# Editing a nanobody against a glutaredoxin domain-containing protein

The target is a glutaredoxin domain-containing protein, possibly just one domain of it.

Target sequence: MELTVYSASWCRDCREAKRFLAKHNIPFTEIDIEETPGAAEEVLENVGKRAIPQFVLDGKWIQPYRPGRGFLHDEMAALFGVSNS

Starting nanobody, numbered sequentially rather than by an antibody scheme: EVQLVESGGGLVKPGGSLRLSCAASGFIFERDAMAWFRQAPGKEREFVSKILIGYPPRYADSVKGRFTISRDNAKNSLYLQMNSLRAEDTAVYYCARFETEGHLFDIIWGQGTLVTVSS

Predicted complex (target, then binder):
């Protein structure tokens, strides 16, 4: 399992996503879109918009939040096979 | 429409210093990070430094201890103090602003200012 997280420090739901991953001991590589040349373009090309956070799990792009709802705790728990207890 | 204009580039000898400025044509929100990138001839653009109000400044390893980023929100301006310059610092330097709205972001680039470090 290889997980990459596209994020930025200003992003509340990026912090929520990282907190969720840390809580469940899910390892990840972080790409800060403000510090990695080309990262913003990768997000646009693969997602269709410049939006964060984004998960890339084994090469598959997943949007772990929904506008208005924030980070999708239950959906991500199901995805990674963990419990939100 | 916000635009960024870099200035302060020029020719400087190794070991010298140079101060870059980036003037924004409009208001810059404190939550928007501002950054310097550079691109040497034949190379990919690379990160130099970033400043976000409320956070420690960030620097690429190659410039730590030599470059200092600063920001003056009253003047809508970003600065890069470059000391102990080396030939490898020769590049076009770009100012960038990261505009944000909720989960969305955009990047506003300046046109660049050339820094040449040569004997």
């Amino acid at each position: 399992m290889e997980l990459t997280v596209y994020s930025a420090s200003w992003c509340r739901d990026c912090r929520e996503a990282k907190r969720f991953l840390a809580k469940h001991n899910i390892p990840f590589t972080e790409i800060d879109i403000e510090e990695t040349p080309g990262a913003a373009e990768e997000v646009l090309e693969n997602v269709g918009k410049r939006a964060i956070p984004q998960f890339v799990l084994d090469g598959k792009w997943i949007q772990p939040y929904r506008p208005g709802r924030g980070f999708l705790h239950d959906e991500m728990a199901a995805l990674f096979g963990v419990s939100n207890s | 429409e916000v635009q960024l204009v870099e200035s302060g580039g020029g020719l400087v000898k190794p070991g010298g210093s140079l101060r870059l400025s980036c003037a924004a044509s409009g208001f810059i929100f404190e939550r928007d990070a501002m950054a310097w990138f550079r691109q040497a001839p034949g190379k990919e653009r690379e990160f130099v430094s970033k400043i976000l109000i409320g956070y420690p400044p960030r620097y690429a390893d190659s410039v730590k201890g030599r470059f200092t980023i600063s920001r003056d929100n009253a003047k809508n301006s970003l600065y890069l103090q470059m000391n102990s310059l080396r030939a490898e610092d020769t590049a076009v330097y770009y100012c960038a602003r990261f505009e944000t709205e909720g989960h969305l972001f955009d990047i506003i680039w300046g046109q660049g200012t050339l820094v040449t470090v040569s004997s």

Every structure and every effect on binding here is a computational prediction, not a measurement.

## Trial 1: Leu52Gln

If the binder carried Leu52Gln, would its binding get stronger?

Result: No, predicted binding stays about the same. In CDR2, leucine only grazes the target's Ser9 and Trp10. Glutamine does likewise and also brushes target Glu34, without forming a firm contact. The working design keeps Leu52.

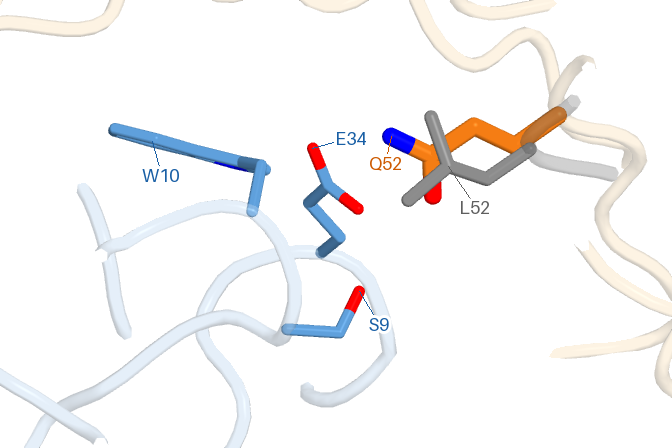
Leu52Gln near target Ser9, Trp10 and Glu34, with the old side chain gray, the new one orange and target residues blue. Each close-up shows one of several predicted models, with close polar atoms joined by dashes; the text follows the consensus of the predictions, so the two can differ.

## Trial 2: His103Trp

Is this binder improved by His103Trp?

Result: It appears not; predicted binding worsens sharply. His103 in CDR3 hydrogen-bonds to target Asp13, lies against Asp13, Ile52 and Tyr65, and pairs backbone to backbone with Ile52. With tryptophan, the binder cannot be placed reliably, perhaps because the double ring is too large for this site. His103 stays.

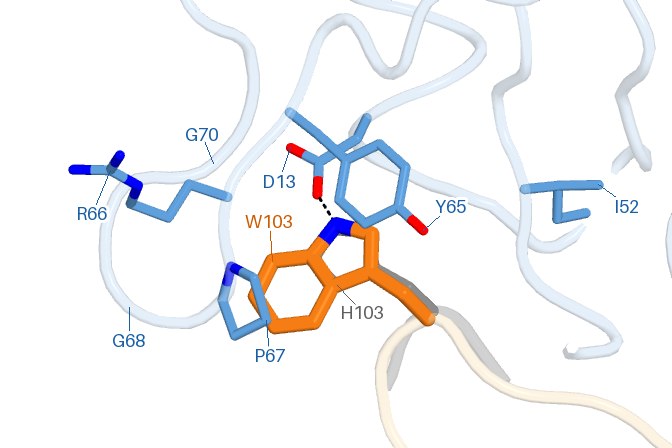
His103Trp with target residues including Asp13, Ile52 and Tyr65.

## Trial 3: Asp106Tyr

Does Asp106Tyr weaken binding?

Result: Yes, the predicted loss is large. Asp106 in CDR3 forms a salt bridge with target Arg50, whereas the tyrosine variant has no dependable bound structure. Removing the negative charge that complements the arginine is a likely cause. The edit is dropped.

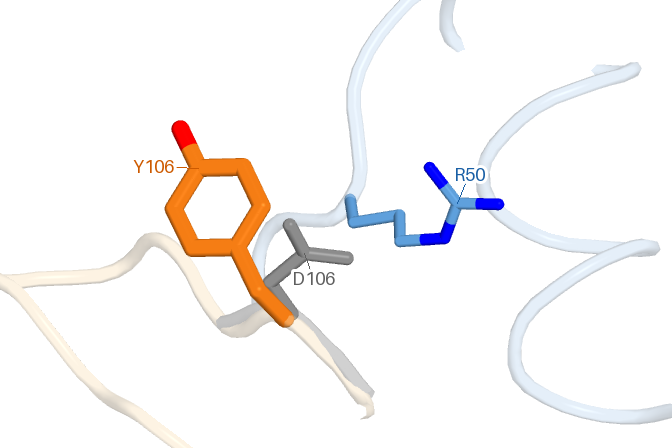
Asp106Tyr with target Arg50.

## Trial 4: Gly102Leu

Would the binder hold its target more tightly with Gly102Leu?

Result: No, binding is expected to weaken instead. This CDR3 position only skims target Trp10 with either residue, so the contacts do not explain the loss. The loop may need glycine's backbone freedom. Gly102 remains.

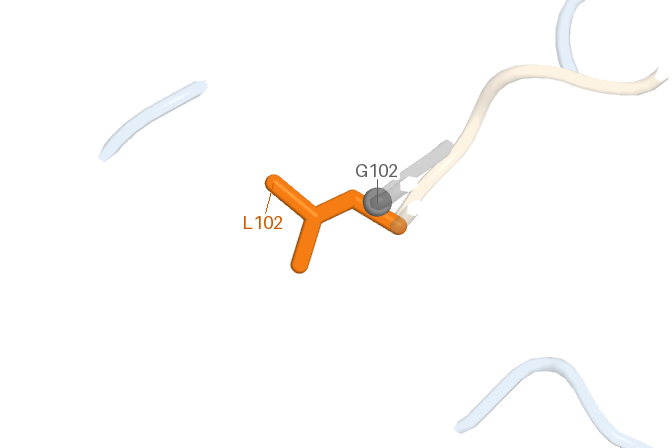
Gly102Leu, with no target residue close enough to be drawn.

## Trial 5: Thr100Asn

Does Thr100Asn make this a better binder?

Result: It appears not; the prediction hardly changes. Both small polar side chains rest against target Trp10 from CDR3, and they seem to serve equally well. The working design keeps Thr100.

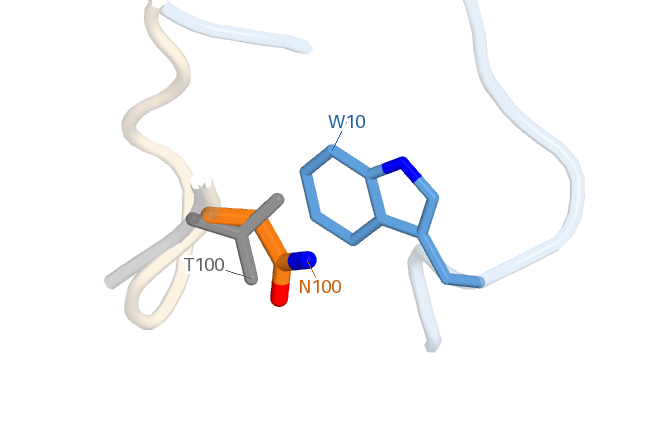
Thr100Asn with target Trp10.

## Trial 6: Ile107Phe

Is binding weakened by Ile107Phe?

Result: Yes, computed binding falls steeply. Both residues pack against target Ala40 from CDR3, and the binder's Phe105 even gains a contact with target Val43. The contacts do not account for the drop, though the larger, rigid ring may be hard to accommodate. Ile107 stays.

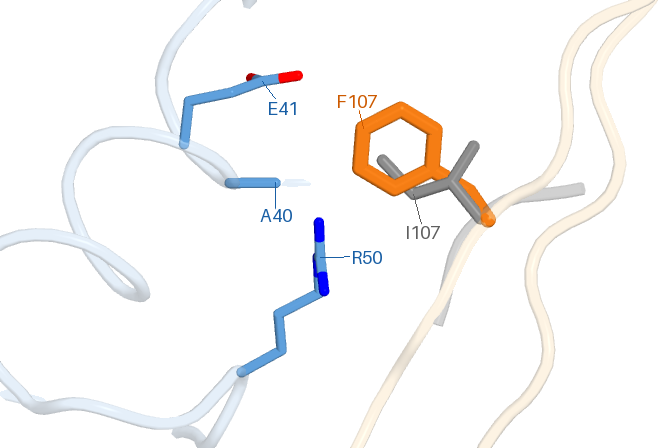
Ile107Phe with target Ala40, Glu41 and Arg50.

## Trial 7: Phe98Tyr

If the binder carried Phe98Tyr, would it bind more strongly?

Result: No, it is predicted to bind more weakly. Tyrosine preserves this CDR3 ring's contact with target Glu34 and adds a hydrogen bond to that residue's backbone. The bond may not repay the cost of stripping water from the hydroxyl. Phe98 is retained.

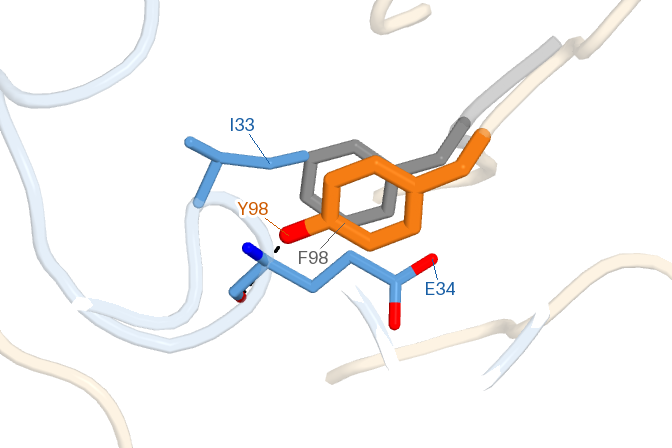
Phe98Tyr with target Ile33 and Glu34.

## Trial 8: Ala33Tyr

Is the binder improved by Ala33Tyr?

Result: It appears not; modelled binding is much worse. Ala33 in CDR1 sits just within reach of target Glu34. With tyrosine, no reliable binding arrangement emerges, which suggests too little room for a bulky ring. The edit is discarded.

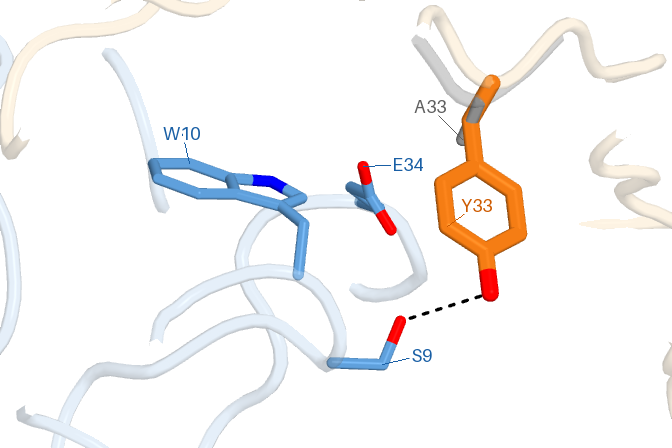
Ala33Tyr with target Ser9, Trp10 and Glu34.

## Trial 9: His103Asn

Does His103Asn weaken binding?

Result: No, it strengthens predicted binding. Asparagine keeps this CDR3 position's hydrogen bond to target Asp13, its backbone pairing with Ile52 and its contact with Tyr65. It gives up histidine's packing against Asp13 and Ile52 but adds another hydrogen bond to the Ile52 backbone. Taken with the tryptophan result, this suggests a site suited to a compact polar group. Asn103 enters the working design.

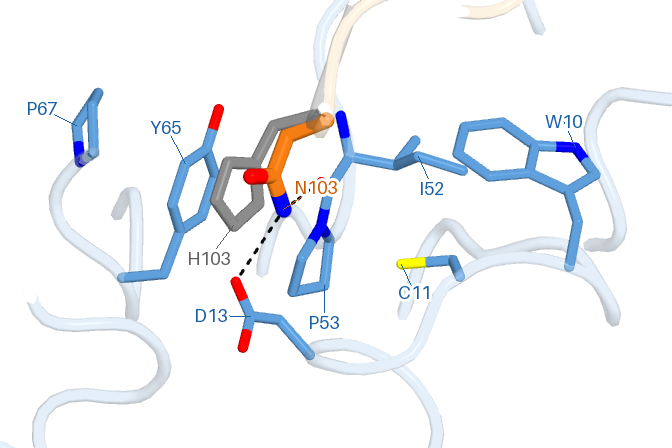
His103Asn with target residues including Asp13, Ile52 and Tyr65.

## Trial 10: Leu52Arg

Would binding get stronger if the binder carried Leu52Arg?

Result: Yes, it is predicted to strengthen. Where leucine only grazes the target, arginine reaches from CDR2 to lie against target Trp10 and form a salt bridge with Glu34. Since neutral glutamine brings no gain, greater length and a positive charge beside an acidic patch probably matter. Arg52 is carried forward.

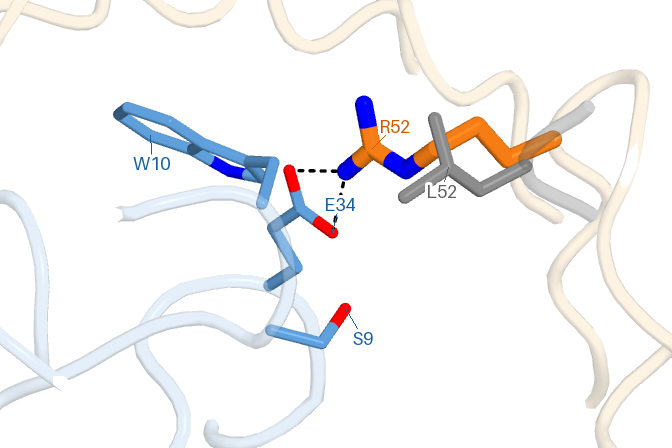
Leu52Arg with target Ser9, Trp10 and Glu34.

## Trial 11: Thr100Ser

Is this binder improved by Thr100Ser?

Result: It appears not; computed binding is about level. Serine lacks threonine's methyl group yet still meets target Trp10, so the methyl seems dispensable at this CDR3 position. The edit is not adopted.

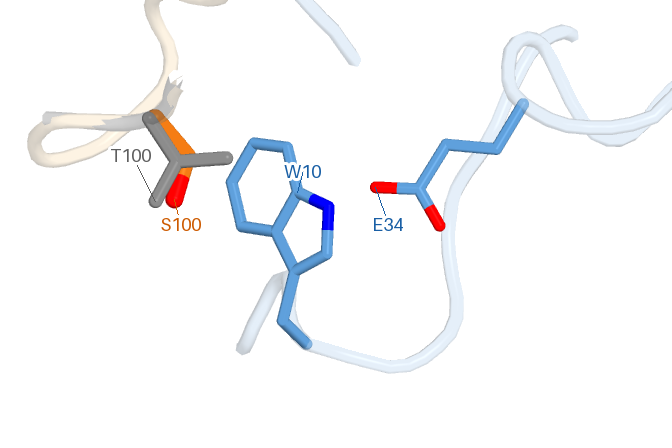
Thr100Ser with target Trp10 and Glu34.

## Trial 12: Ala33Ser + Thr100Ser

Does Ala33Ser + Thr100Ser weaken binding?

Result: No, the pair strengthens modelled binding. Ser33 in CDR1 turns a faint contact with target Glu34 into a hydrogen bond, while Ser100 stays against target Trp10. Elsewhere, the binder's Tyr55 settles onto target Ser9 and Trp10, and its Arg52 loses the salt bridge to Glu34.

Because Thr100Ser alone changes little, Ala33Ser probably drives the gain, at least alongside Ser100. Unlike tyrosine, serine offers a hydroxyl with little added bulk. Both edits join the working design.

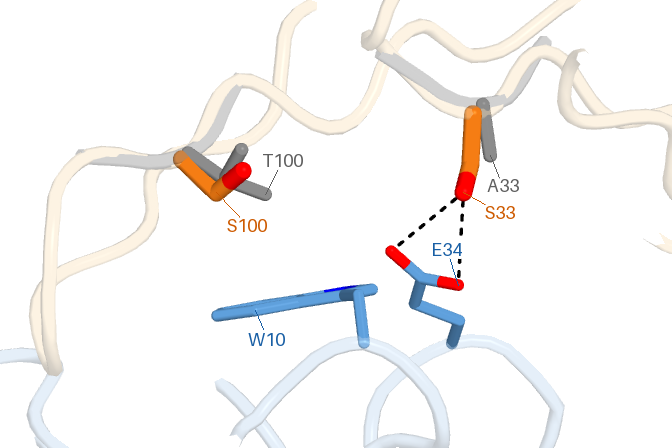
Ala33Ser + Thr100Ser with target Trp10 and Glu34.

## Trial 13: Ile107Val

With Ile107Val, would the binder bind more tightly?

Result: No, binding is expected to stay about the same. Valine is one carbon smaller, and the CDR3 contact with target Ala40 fades to a light touch. This position seems to tolerate trimming better than enlargement to phenylalanine. Ile107 is kept.

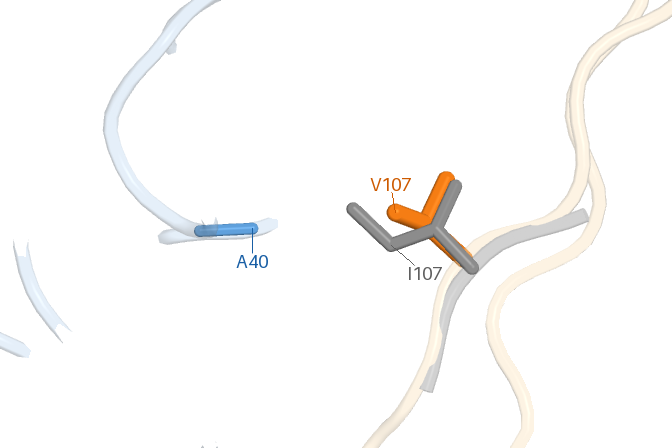
Ile107Val with target Ala40.

## Trial 14: Phe29Ser

Does Phe29Ser improve this binder?

Result: It appears not; predicted binding is essentially unchanged. Neither residue at this CDR1 position makes a lasting contact with the target, which likely explains why losing a whole ring matters so little. Phe29 stays.

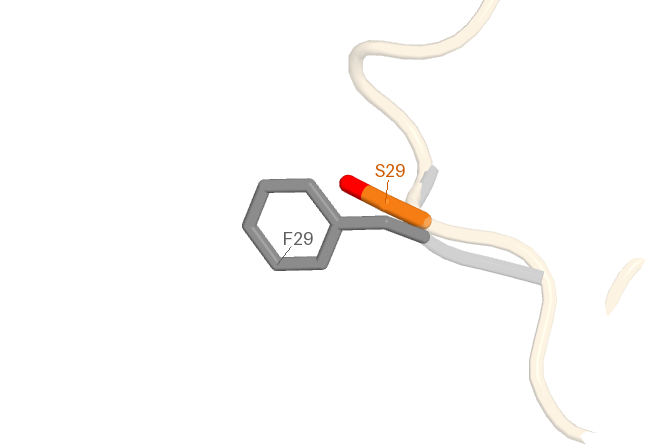
Phe29Ser, with no target residue near enough to be drawn.

## Trial 15: Arg52Leu

Does Arg52Leu weaken binding?

Result: Yes, it is predicted to. Leucine still rests on target Trp10, but its CDR2 neighbour Tyr55 loses contact with that ring. The working design already lacks the salt bridge from Arg52 to target Glu34, so that bond cannot be arginine's whole advantage. Arginine may help position Tyr55 or attract the acidic patch from a distance. Arg52 remains.

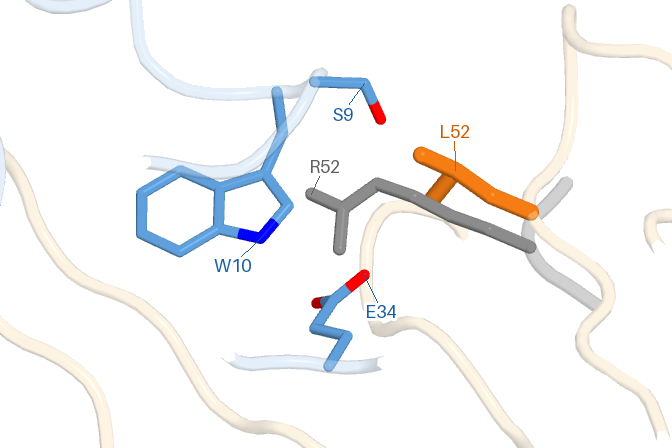
Arg52Leu with target Ser9, Trp10 and Glu34.

## Trial 16: Phe29Ser + Ile107Val

If the binder carried Phe29Ser + Ile107Val, would its binding get stronger?

Result: No, computed binding stays about the same, as with each edit alone. Position 29 still has no steady partner, and Val107 loosens the contact with target Ala40. The binder's Phe98 and Phe105 gain contacts with target Ile33 and Val43, respectively, while its Tyr55 leaves target Ser9. These shifts may offset one another. Neither edit is kept.

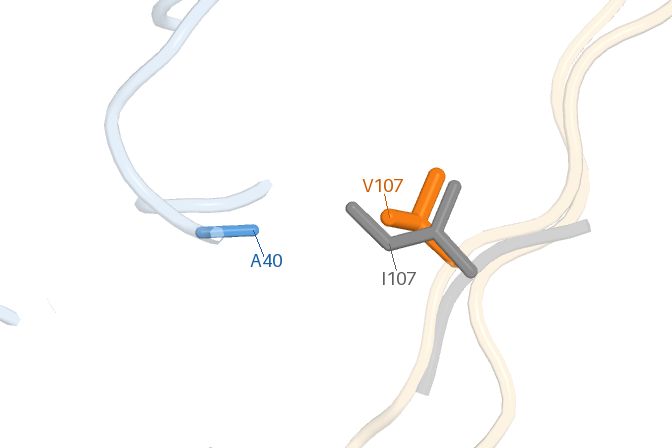
Ile107Val with target Ala40.

## The final design

The best design comes from trial 12 and carries Ala33Ser + Leu52Arg + Thr100Ser + His103Asn. It is predicted to bind far better than the starting nanobody, and its interface is modelled with confidence.

Final sequence: EVQLVESGGGLVKPGGSLRLSCAASGFIFERDSMAWFRQAPGKEREFVSKIRIGYPPRYADSVKGRFTISRDNAKNSLYLQMNSLRAEDTAVYYCARFESEGNLFDIIWGQGTLVTVSS

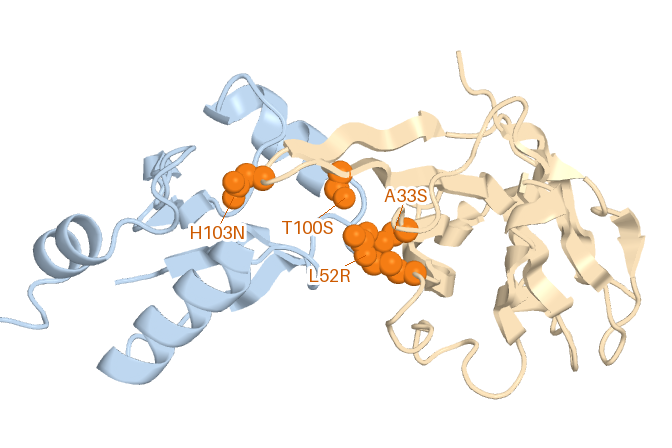
The whole final complex, with the target pale blue, the binder pale orange and side chains that differ from the start as orange spheres.

## What this target wants from a binder

The predictions favor a CDR3 that hydrogen-bonds to the target backbone at Arg50 and Ile52. Binder position 103 does best with a compact polar asparagine, which also reaches target Asp13, and position 106 with an aspartate facing target Arg50. Between them, the binder's Leu104 covers target Ala51, and its Phe105 nestles among target Trp10, Ile33, Ala40 and Arg50 through Ile52, though no edit tests either.

Around the target's acidic Asp32, Glu34 and Glu35, the predictions favor positive charges and small hydrogen-bond donors. The trials support binder Arg52 and Ser33, with Arg52 and Tyr55 lying against target Trp10. The untested Lys50 and Arg58 supply salt bridges, while framework Phe37 and Phe47 meet target Pro37 and Glu35, respectively.

Elsewhere in the binder, the predictions prefer phenylalanine to tyrosine at 98 and glycine to leucine at 102. They accept threonine, serine or asparagine at 100, and isoleucine or valine at 107. The edits most worth avoiding put large aromatic side chains at 33, 103, 106 or 107, where each one tried brings a large predicted loss.